Side-chain swaps in a nanobody against histidyl-tRNA synthetase

The target is histidyl-tRNA synthetase from Rhodobacterales, possibly a single domain of it: MKRIFATLAALLIASTAQAYDGELYVTCHLDPAGDNWVALKAAPNINSQRLMKLGPETFLVTTDPYPQGKWRQVIVQRSMQSWDYSGPVGWVYTDYICYVDLSGG

The starting nanobody, numbered sequentially along its chain: QVQLVESGGGLVQPGGSLRLSCAASGFTFSDYFMGWFRQDPGKEREFVAALFRLSGSTAYADSVKGRFTISRDNAKNTLYLQMNNPKPEDTAVYYCARIKLGATSLFSSENNYWGQGTQVTVSS

The predicted pose of the binder on its target:
């Protein structure tokens, strides 16, 4: 009985991640006179470990259509092309990411 | 006033080449990322290529990868699309765009700035 509930929860999480292809974001609003980077964090909070510093024009693919508060889970991309889902994964404060709309309007 | 004026369109044979130009004025060209879109009559405009300002990163629609190249000349305030080995399905009006960033996908309400377009026709 208890093992069934754990299996369901895992399947729902995996199913949600696969159904969402992600959306293209880019780092923005960085201070070139200051830090000129934003943190990629291990968890959606200020106190979690910094995994990377993300410079200006760093491309990101979101893993979930919904943020957790002011944090969004992303996969760091080497370029805008070839959505590489195996890249570094972490959380970014949403004030420093901008949506790139390539839909044609 | 922002102005984008496309030129260089026309008739081209399959397997040939054509270079489109977009003359930009009314803004600091080097501060923005730019793109090319295209539209068939009666259809929605579709993405072709984009070029970002700092990294020089590019993106291409799958249908044009390996055949088209986007570039810019900041001294001339001009964006280019080099179209190599065009196919009949590349026939469209091509638009230069200054790409607008949004806060989130849910609130990306502002349109890109568009030129008037240039017709490209690839004969069959």

The structures and binding effects described here are a computer model's best guesses, and none has been measured.

1. What does p.Phe52Leu do in CDR2? It is predicted to bind worse than the starting design, which remains the working design. The binder's Phe52 lies against target Val26, Glu57, Phe59, Met80 and Val100. Leucine may cover this largely hydrophobic patch less well, but the model cannot place the variant with confidence.

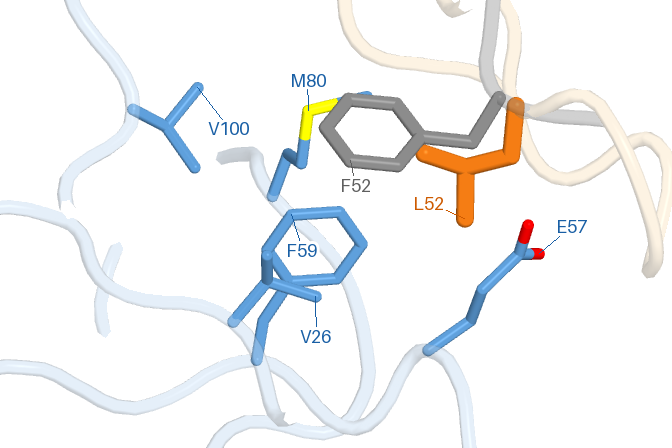
The p.Phe52Leu site with target Val26, Glu57, Phe59, Met80 and Val100, showing the old side chain in gray, the new one in orange and target residues in blue. Here and below, any dashes link polar atoms that lie close in one sampled model; a bond that most other predictions lack is treated as absent in the text.

2. How does p.Ser105Leu fare in CDR3? Predicted binding is reduced, and the swap is dropped. The binder's Ser105 hydrogen-bonds to target Glu23, bonds through its backbone to Tyr25 and rests against Tyr99. Leucine removes the hydroxyl and adds bulk, but with no reliable pose it is unclear whether either matters.

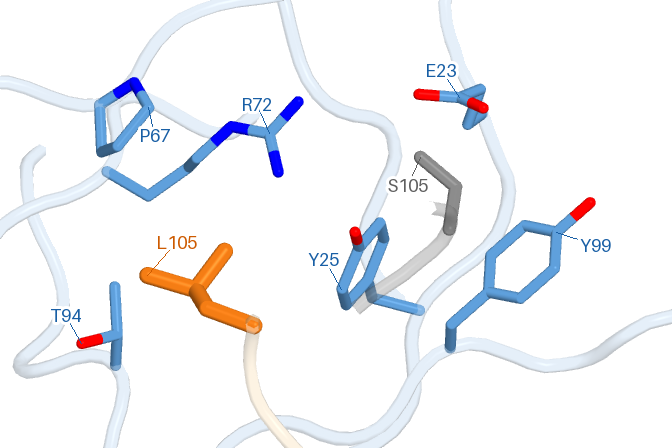
The p.Ser105Leu variant laid onto the earlier pose, near target Glu23, Tyr25 and Tyr99.

3. And p.Ser105Asn at the same position? It scores below the working design and is set aside. Asparagine could in principle hydrogen-bond to target Glu23 as serine does, yet the model finds no convincing complex. Polarity alone seems not to be what this position needs.

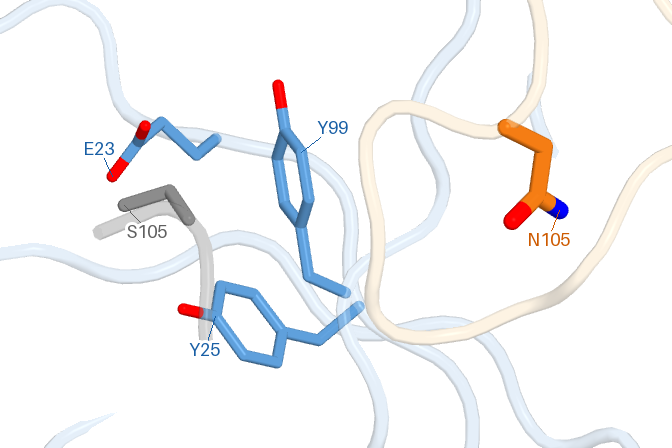
The p.Ser105Asn variant overlaid on the earlier pose, with target Glu23, Tyr25 and Tyr99.

4. What comes of p.Leu54Arg + p.Ser55Asn + p.Gly102Trp? The trio is predicted to impair binding and is not kept. In CDR2, Leu54 touches target Pro56 and Glu57, and both it and Ser55 hydrogen-bond to Glu57. In CDR3, Gly102 pairs backbone to backbone with target Tyr99, where tryptophan might be cramped. The variant's pose is uncertain, and no one swap can be blamed.

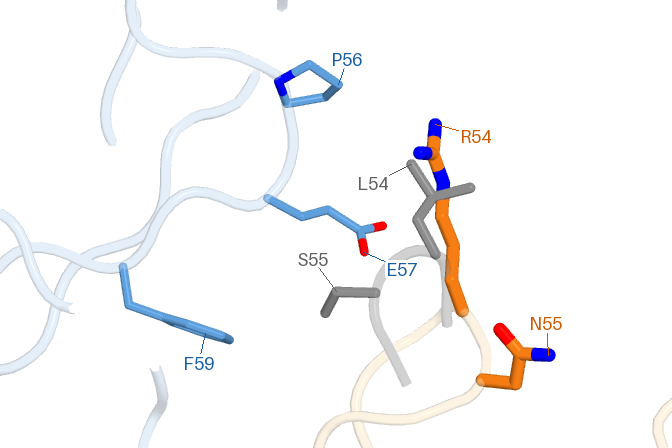
The p.Leu54Arg and p.Ser55Asn swaps beside target Pro56, Glu57 and Phe59.

5. What is the effect of p.Asn111Tyr in CDR3? Predicted binding is greatly reduced, so asparagine stays. Asn111 has no steady contact with the target, and the variant has no dependable pose, so contacts do not explain the loss. An effect on the loop's shape is one possibility.

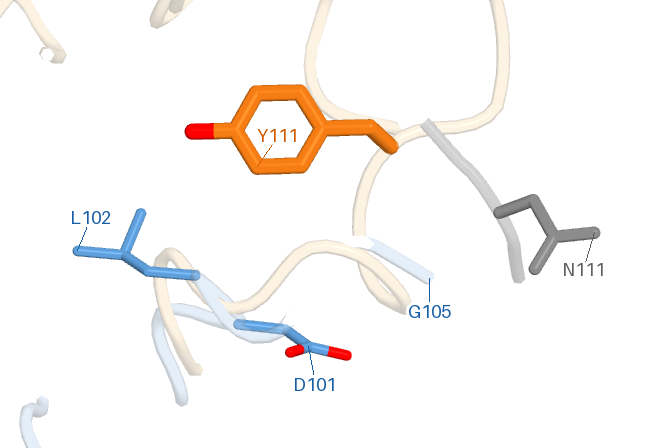
The p.Asn111Tyr variant laid onto the earlier pose, with target Asp101, Leu102 and Gly105.

6. Does p.Leu101Met in CDR3 make a difference? Predicted binding is essentially unchanged, and the working design keeps leucine. Leu101 sits against target Val26, Cys98 and Val100, while methionine holds on to Cys98 and Val100 only. Binder Phe33 picks up Val26, Arg45 reaches target Gly104 and Ile99 reaches target Leu102, while binder Ser57 leaves target Phe59. A flexible hydrophobic chain of similar size appears to be a fair exchange.

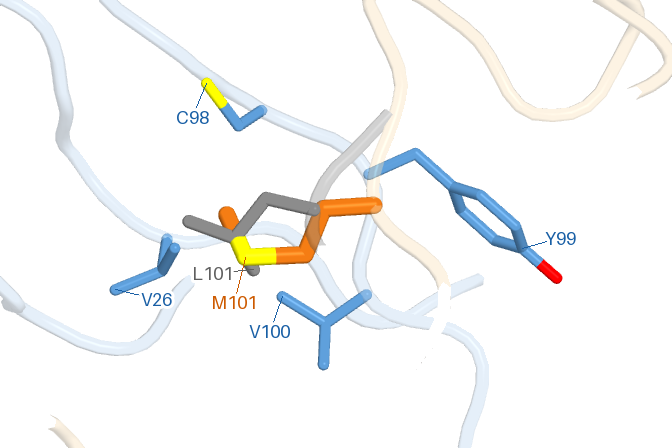
The p.Leu101Met swap among target Val26, Cys98, Tyr99 and Val100.

7. What happens with p.Arg53Ser in CDR2? It is predicted to bind better and becomes the working design. Arginine only grazes target Glu57, despite their opposite charges, whereas serine hydrogen-bonds to it. The short hydroxyl is probably better placed for this carboxylate.

The surroundings shift too. Binder Phe33 gains target Phe59, Arg45 meets target Gly104 and Lys65 bonds to the backbone of target Gln81. Meanwhile binder Phe52 lets go of target Val26 and Glu57, and binder Ser57 of target Phe59.

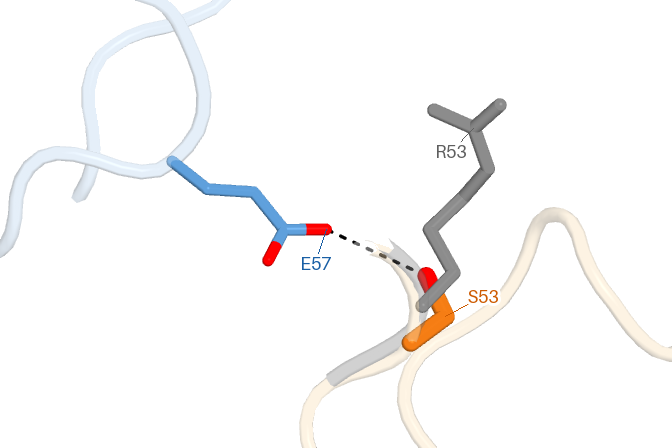
The p.Arg53Ser swap next to target Glu57.

8. How does p.Phe33His in CDR1 compare? It is far inferior by the score and is discarded. The binder's Phe33 now lies across target Val26, Glu57, Phe59 and Val100. Histidine's smaller, more polar ring probably suits this mostly greasy surface poorly, though the variant cannot be positioned reliably.

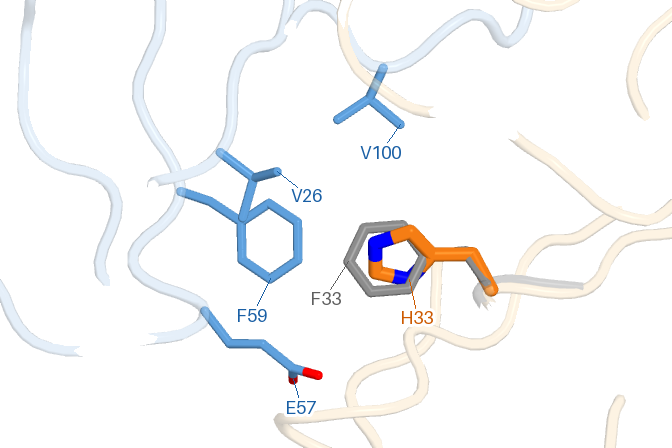
The p.Phe33His variant overlaid on the earlier pose, with target Val26, Glu57, Phe59 and Val100.

9. What follows from p.Leu101Glu + p.Gly102Asn + p.Ser105Arg, all in CDR3? The combination is predicted to bind much worse and is dropped. It puts a charge in place of the leucine facing target Val26, Cys98 and Val100, adds a side chain at the backbone pairing with Tyr99, and replaces the serine bonded to Glu23. Any of these could be costly, and no trustworthy pose emerges.

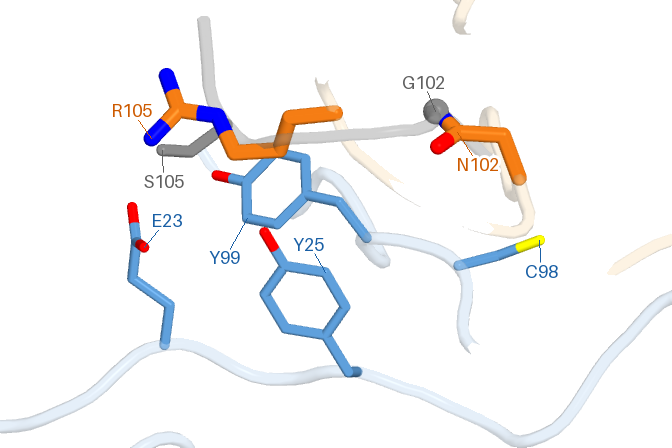
The p.Ser105Arg and p.Gly102Asn swaps laid onto the earlier pose, with target Glu23, Tyr25, Cys98 and Tyr99.

10. What about p.Ala50Phe in CDR2? It scores far below the working design, so alanine stays. Ala50 just brushes target Leu102. A phenyl ring may need more room than this spot offers, but that is a guess, since the modelled complex becomes uncertain.

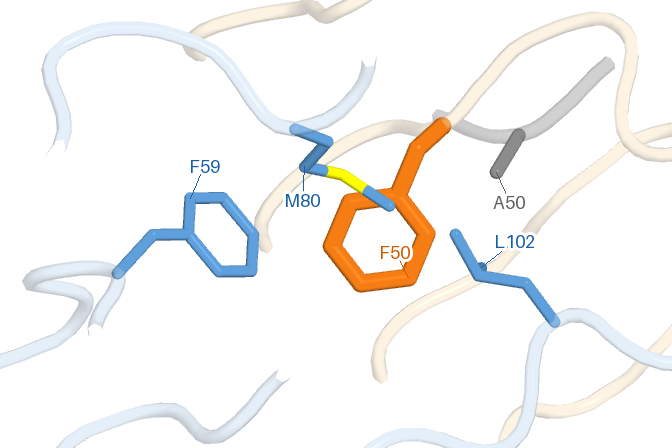
The p.Ala50Phe swap with target Phe59, Met80 and Leu102.

11. Where does p.Leu101Tyr leave the design? It is predicted to impair binding and is not carried forward. Of leucine's target partners, Val26, Cys98 and Val100, tyrosine retains only Cys98. Binder Asn112 gains a hydrogen bond to the backbone of target Gly105, but Phe33, Leu54 and Lys65 lose their links to target Phe59, Glu57 and Gln81, respectively. A rigid ring seems to fit here less well than leucine or methionine.

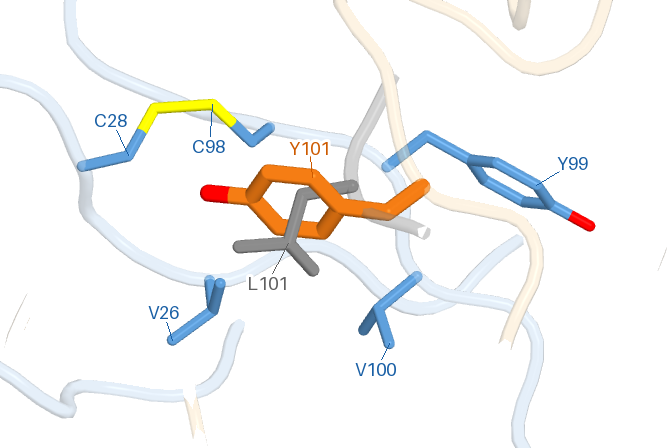
The p.Leu101Tyr swap near target Val26, Cys28, Cys98, Tyr99 and Val100.

12. What does p.Asn112Leu bring to CDR3? Predicted binding is sharply reduced, and the swap is left behind. In the working design Asn112 makes no lasting contact with the target, and the variant's placement is unresolved. As with its neighbor Asn111, contacts offer no explanation.

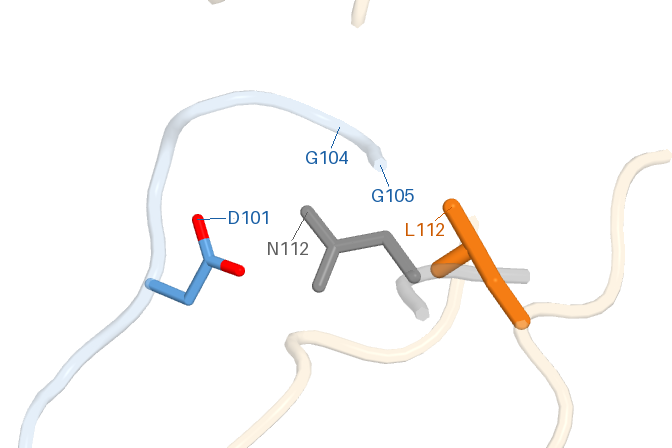
The p.Asn112Leu swap with target Asp101, Gly104 and Gly105.

13. How does p.Ala59Thr in CDR2 turn out? Predicted binding is improved, and this becomes the working design. Alanine by now hardly reaches target Met80, while threonine both rests against it and hydrogen-bonds to its backbone. A small side chain bearing a methyl and a hydroxyl plausibly suits both parts of that residue.

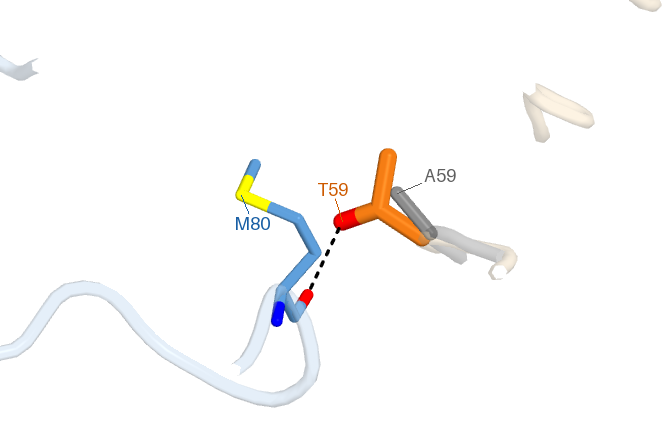
The p.Ala59Thr swap beside target Met80.

14. What does p.Phe52Leu do now that Ser53 and Thr59 are in place? It is inferior by the score, and phenylalanine stays. Leucine keeps the ring's contacts with target Phe59 and Met80, but binder Phe33 loses target Glu57 and Leu54 loses target Pro56. The cost may therefore lie in how the neighboring residues settle.

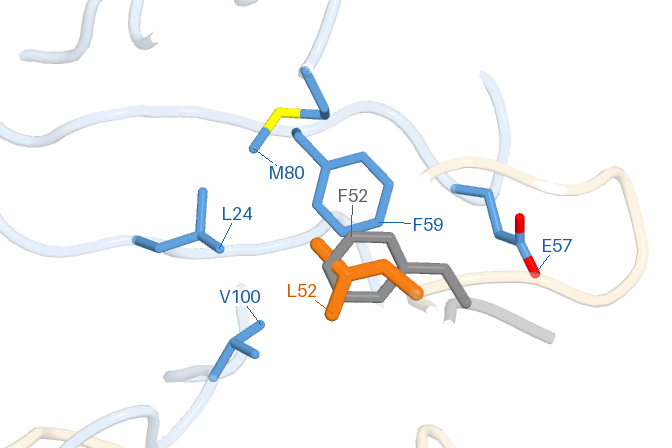
The p.Phe52Leu swap with target Leu24, Glu57, Phe59, Met80 and Val100.

15. What is the result of p.Phe52Ser + p.Ser55Lys + p.Ser105Ile? The variant scores above the working design and replaces it, with all three swaps. Ser52 trades packing against target Phe59 and Met80 for a hydrogen bond to Glu57. Lys55 keeps the binder's backbone bond to Glu57 and, in place of serine's other bond, lies along that residue and bonds to its backbone. Ile105 gives up the hydrogen bonds to target Glu23 and Tyr25 and nestles against Glu23 and Tyr99.

Binder Ser57 now touches target Phe59 and bonds to the Met80 backbone, while Thr59 loses its own bond there and gains contact with target Gln81. Binder Arg45 leaves target Gly104, and Lys65 loses its bond to Gln81. Closer engagement of Glu57 may help, but the credit cannot be divided among the swaps.

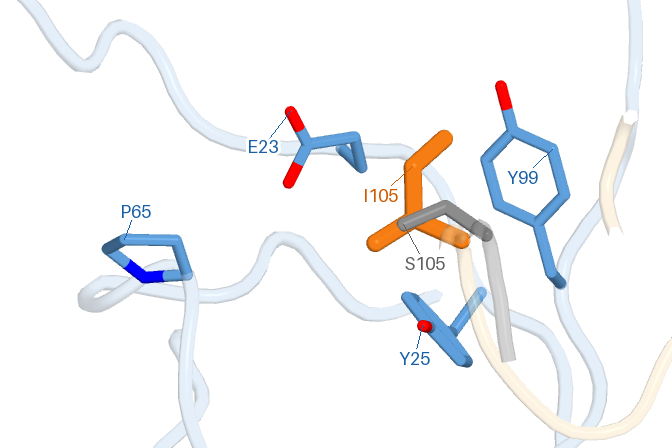
The p.Ser105Ile swap with target Glu23, Tyr25, Pro65 and Tyr99.

16. How does p.Phe33His + p.Gly102Ile + p.Thr104Ile fare? It is predicted to bind far worse and is dropped, with no credible pose. Binder Phe33 spans target Val26, Glu57, Phe59, Met80 and Val100, Gly102 pairs with the backbone of target Tyr99, and Thr104 only skims target Tyr25 and Tyr99. Histidine alone is very costly in trial 8, so it could account for the loss, leaving the effect of the CDR3 isoleucines unknown.

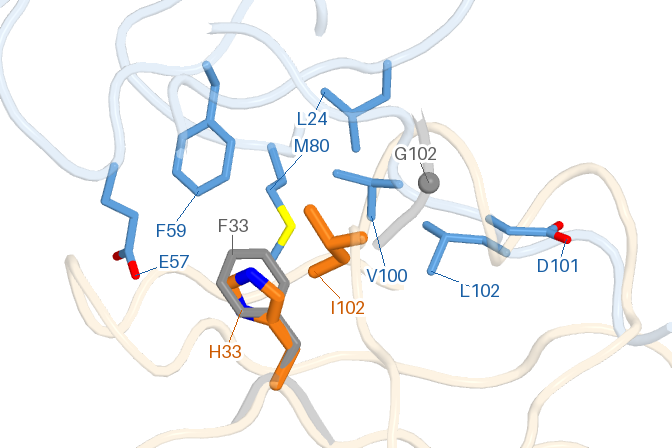
The p.Phe33His and p.Gly102Ile swaps laid onto the earlier pose, with target Leu24, Glu57, Phe59, Met80, Val100, Asp101 and Leu102.

17. What happens with p.Ser52Ile? Predicted binding is greatly reduced, so serine is retained. Isoleucine cannot make serine's hydrogen bond to target Glu57, and the model no longer settles on a pose. Taken with the leucine trials, this suggests that a branched aliphatic chain replaces neither the hydroxyl nor the flat ring.

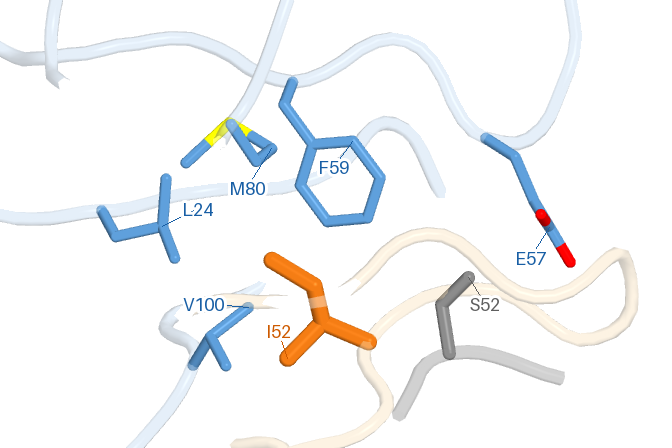
The p.Ser52Ile swap with target Leu24, Glu57, Phe59, Met80 and Val100.

18. What does p.Thr58Tyr in CDR2 change? It scores below the working design and is not adopted. Threonine scarcely touches target Met80 and Gln81, whereas tyrosine leans on Gln81 and hydrogen-bonds to it. Binder Lys100 also forms a salt bridge with target Asp101. However, Lys55 loses its bond to the backbone of target Glu57, Thr59 loses Gln81 and Ile105 loses Glu23. The new contacts apparently do not repay those they displace.

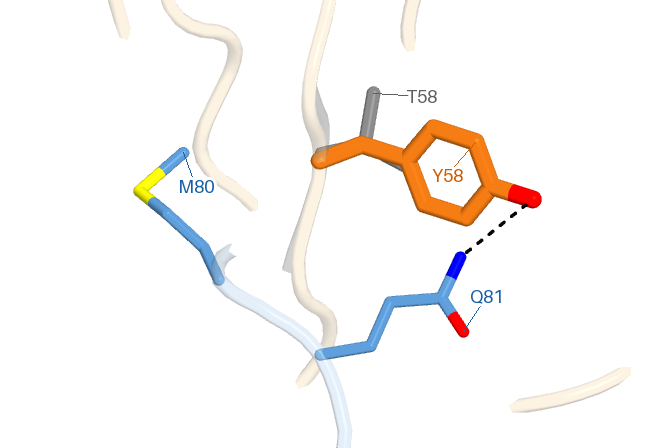
The p.Thr58Tyr swap beside target Met80 and Gln81.

19. And p.Ser108Arg in CDR3? Predicted binding is about the same, and the working design stands. Serine has no stable target contact, while arginine forms a salt bridge with target Glu23 and lies against Tyr99. The contacts do not explain the tie, though the cost of desolvating and ordering a long charged chain may offset them.

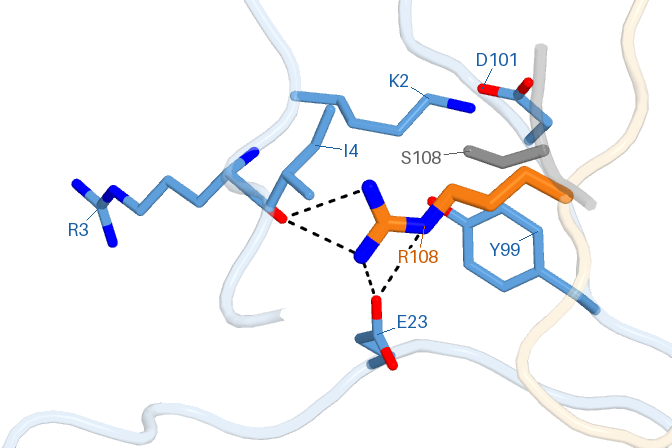
The p.Ser108Arg swap near target Glu23, Tyr99 and Asp101.

The best design overall comes from trial 15 and carries p.Phe52Ser + p.Arg53Ser + p.Ser55Lys + p.Ala59Thr + p.Ser105Ile. It scores far above the starting design, and the model is moderately confident of its interface.

Its sequence is: QVQLVESGGGLVQPGGSLRLSCAASGFTFSDYFMGWFRQDPGKEREFVAALSSLKGSTTYADSVKGRFTISRDNAKNTLYLQMNNPKPEDTAVYYCARIKLGATILFSSENNYWGQGTQVTVSS

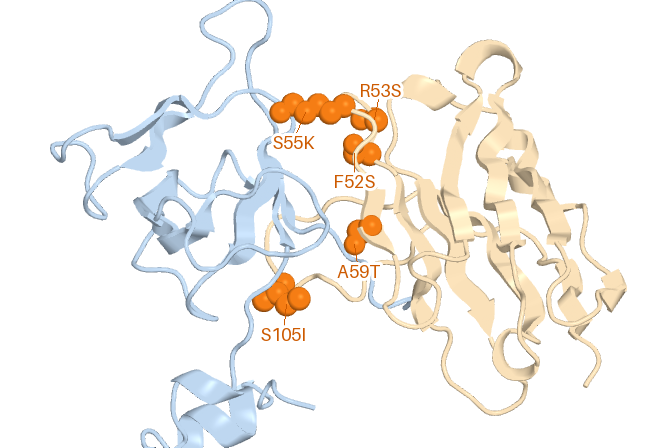
The whole final complex, with the target in pale blue, the binder in pale orange and the side chains that differ from the start as orange spheres.

Against this target, the predictions favor hydrogen-bond donors around its Glu57. The binder supplies them with Ser52, Ser53 and the backbone of residues 53 to 55, with Leu54 also covering target Pro56. Binder Ser57 and Thr59, both small and polar, meet the target's Phe59, Met80 and Gln81. Ser53 and Thr59 each help as single swaps, while Ser52, Lys55 and Ile105 are supported only as a set.

The target's hydrophobic patch around Val26, Phe59 and Val100 favors phenylalanine at binder position 33 and leucine or methionine at 101. Binder Gly102 pairs with the backbone of target Tyr99 and is prudent to keep, although it is never changed alone, and Ile105 covers target Glu23 and Tyr99. The framework's Phe37, Phe47 and Trp114, left untested, provide aromatic cover for target Leu102 and Gly104.

The predictions disfavor histidine at binder position 33, leucine or isoleucine at 52, leucine or asparagine in place of Ser105, and large rings at 50, 58 and 101. They also favor leaving Asn111 and Asn112 alone, even though neither steadily touches the target.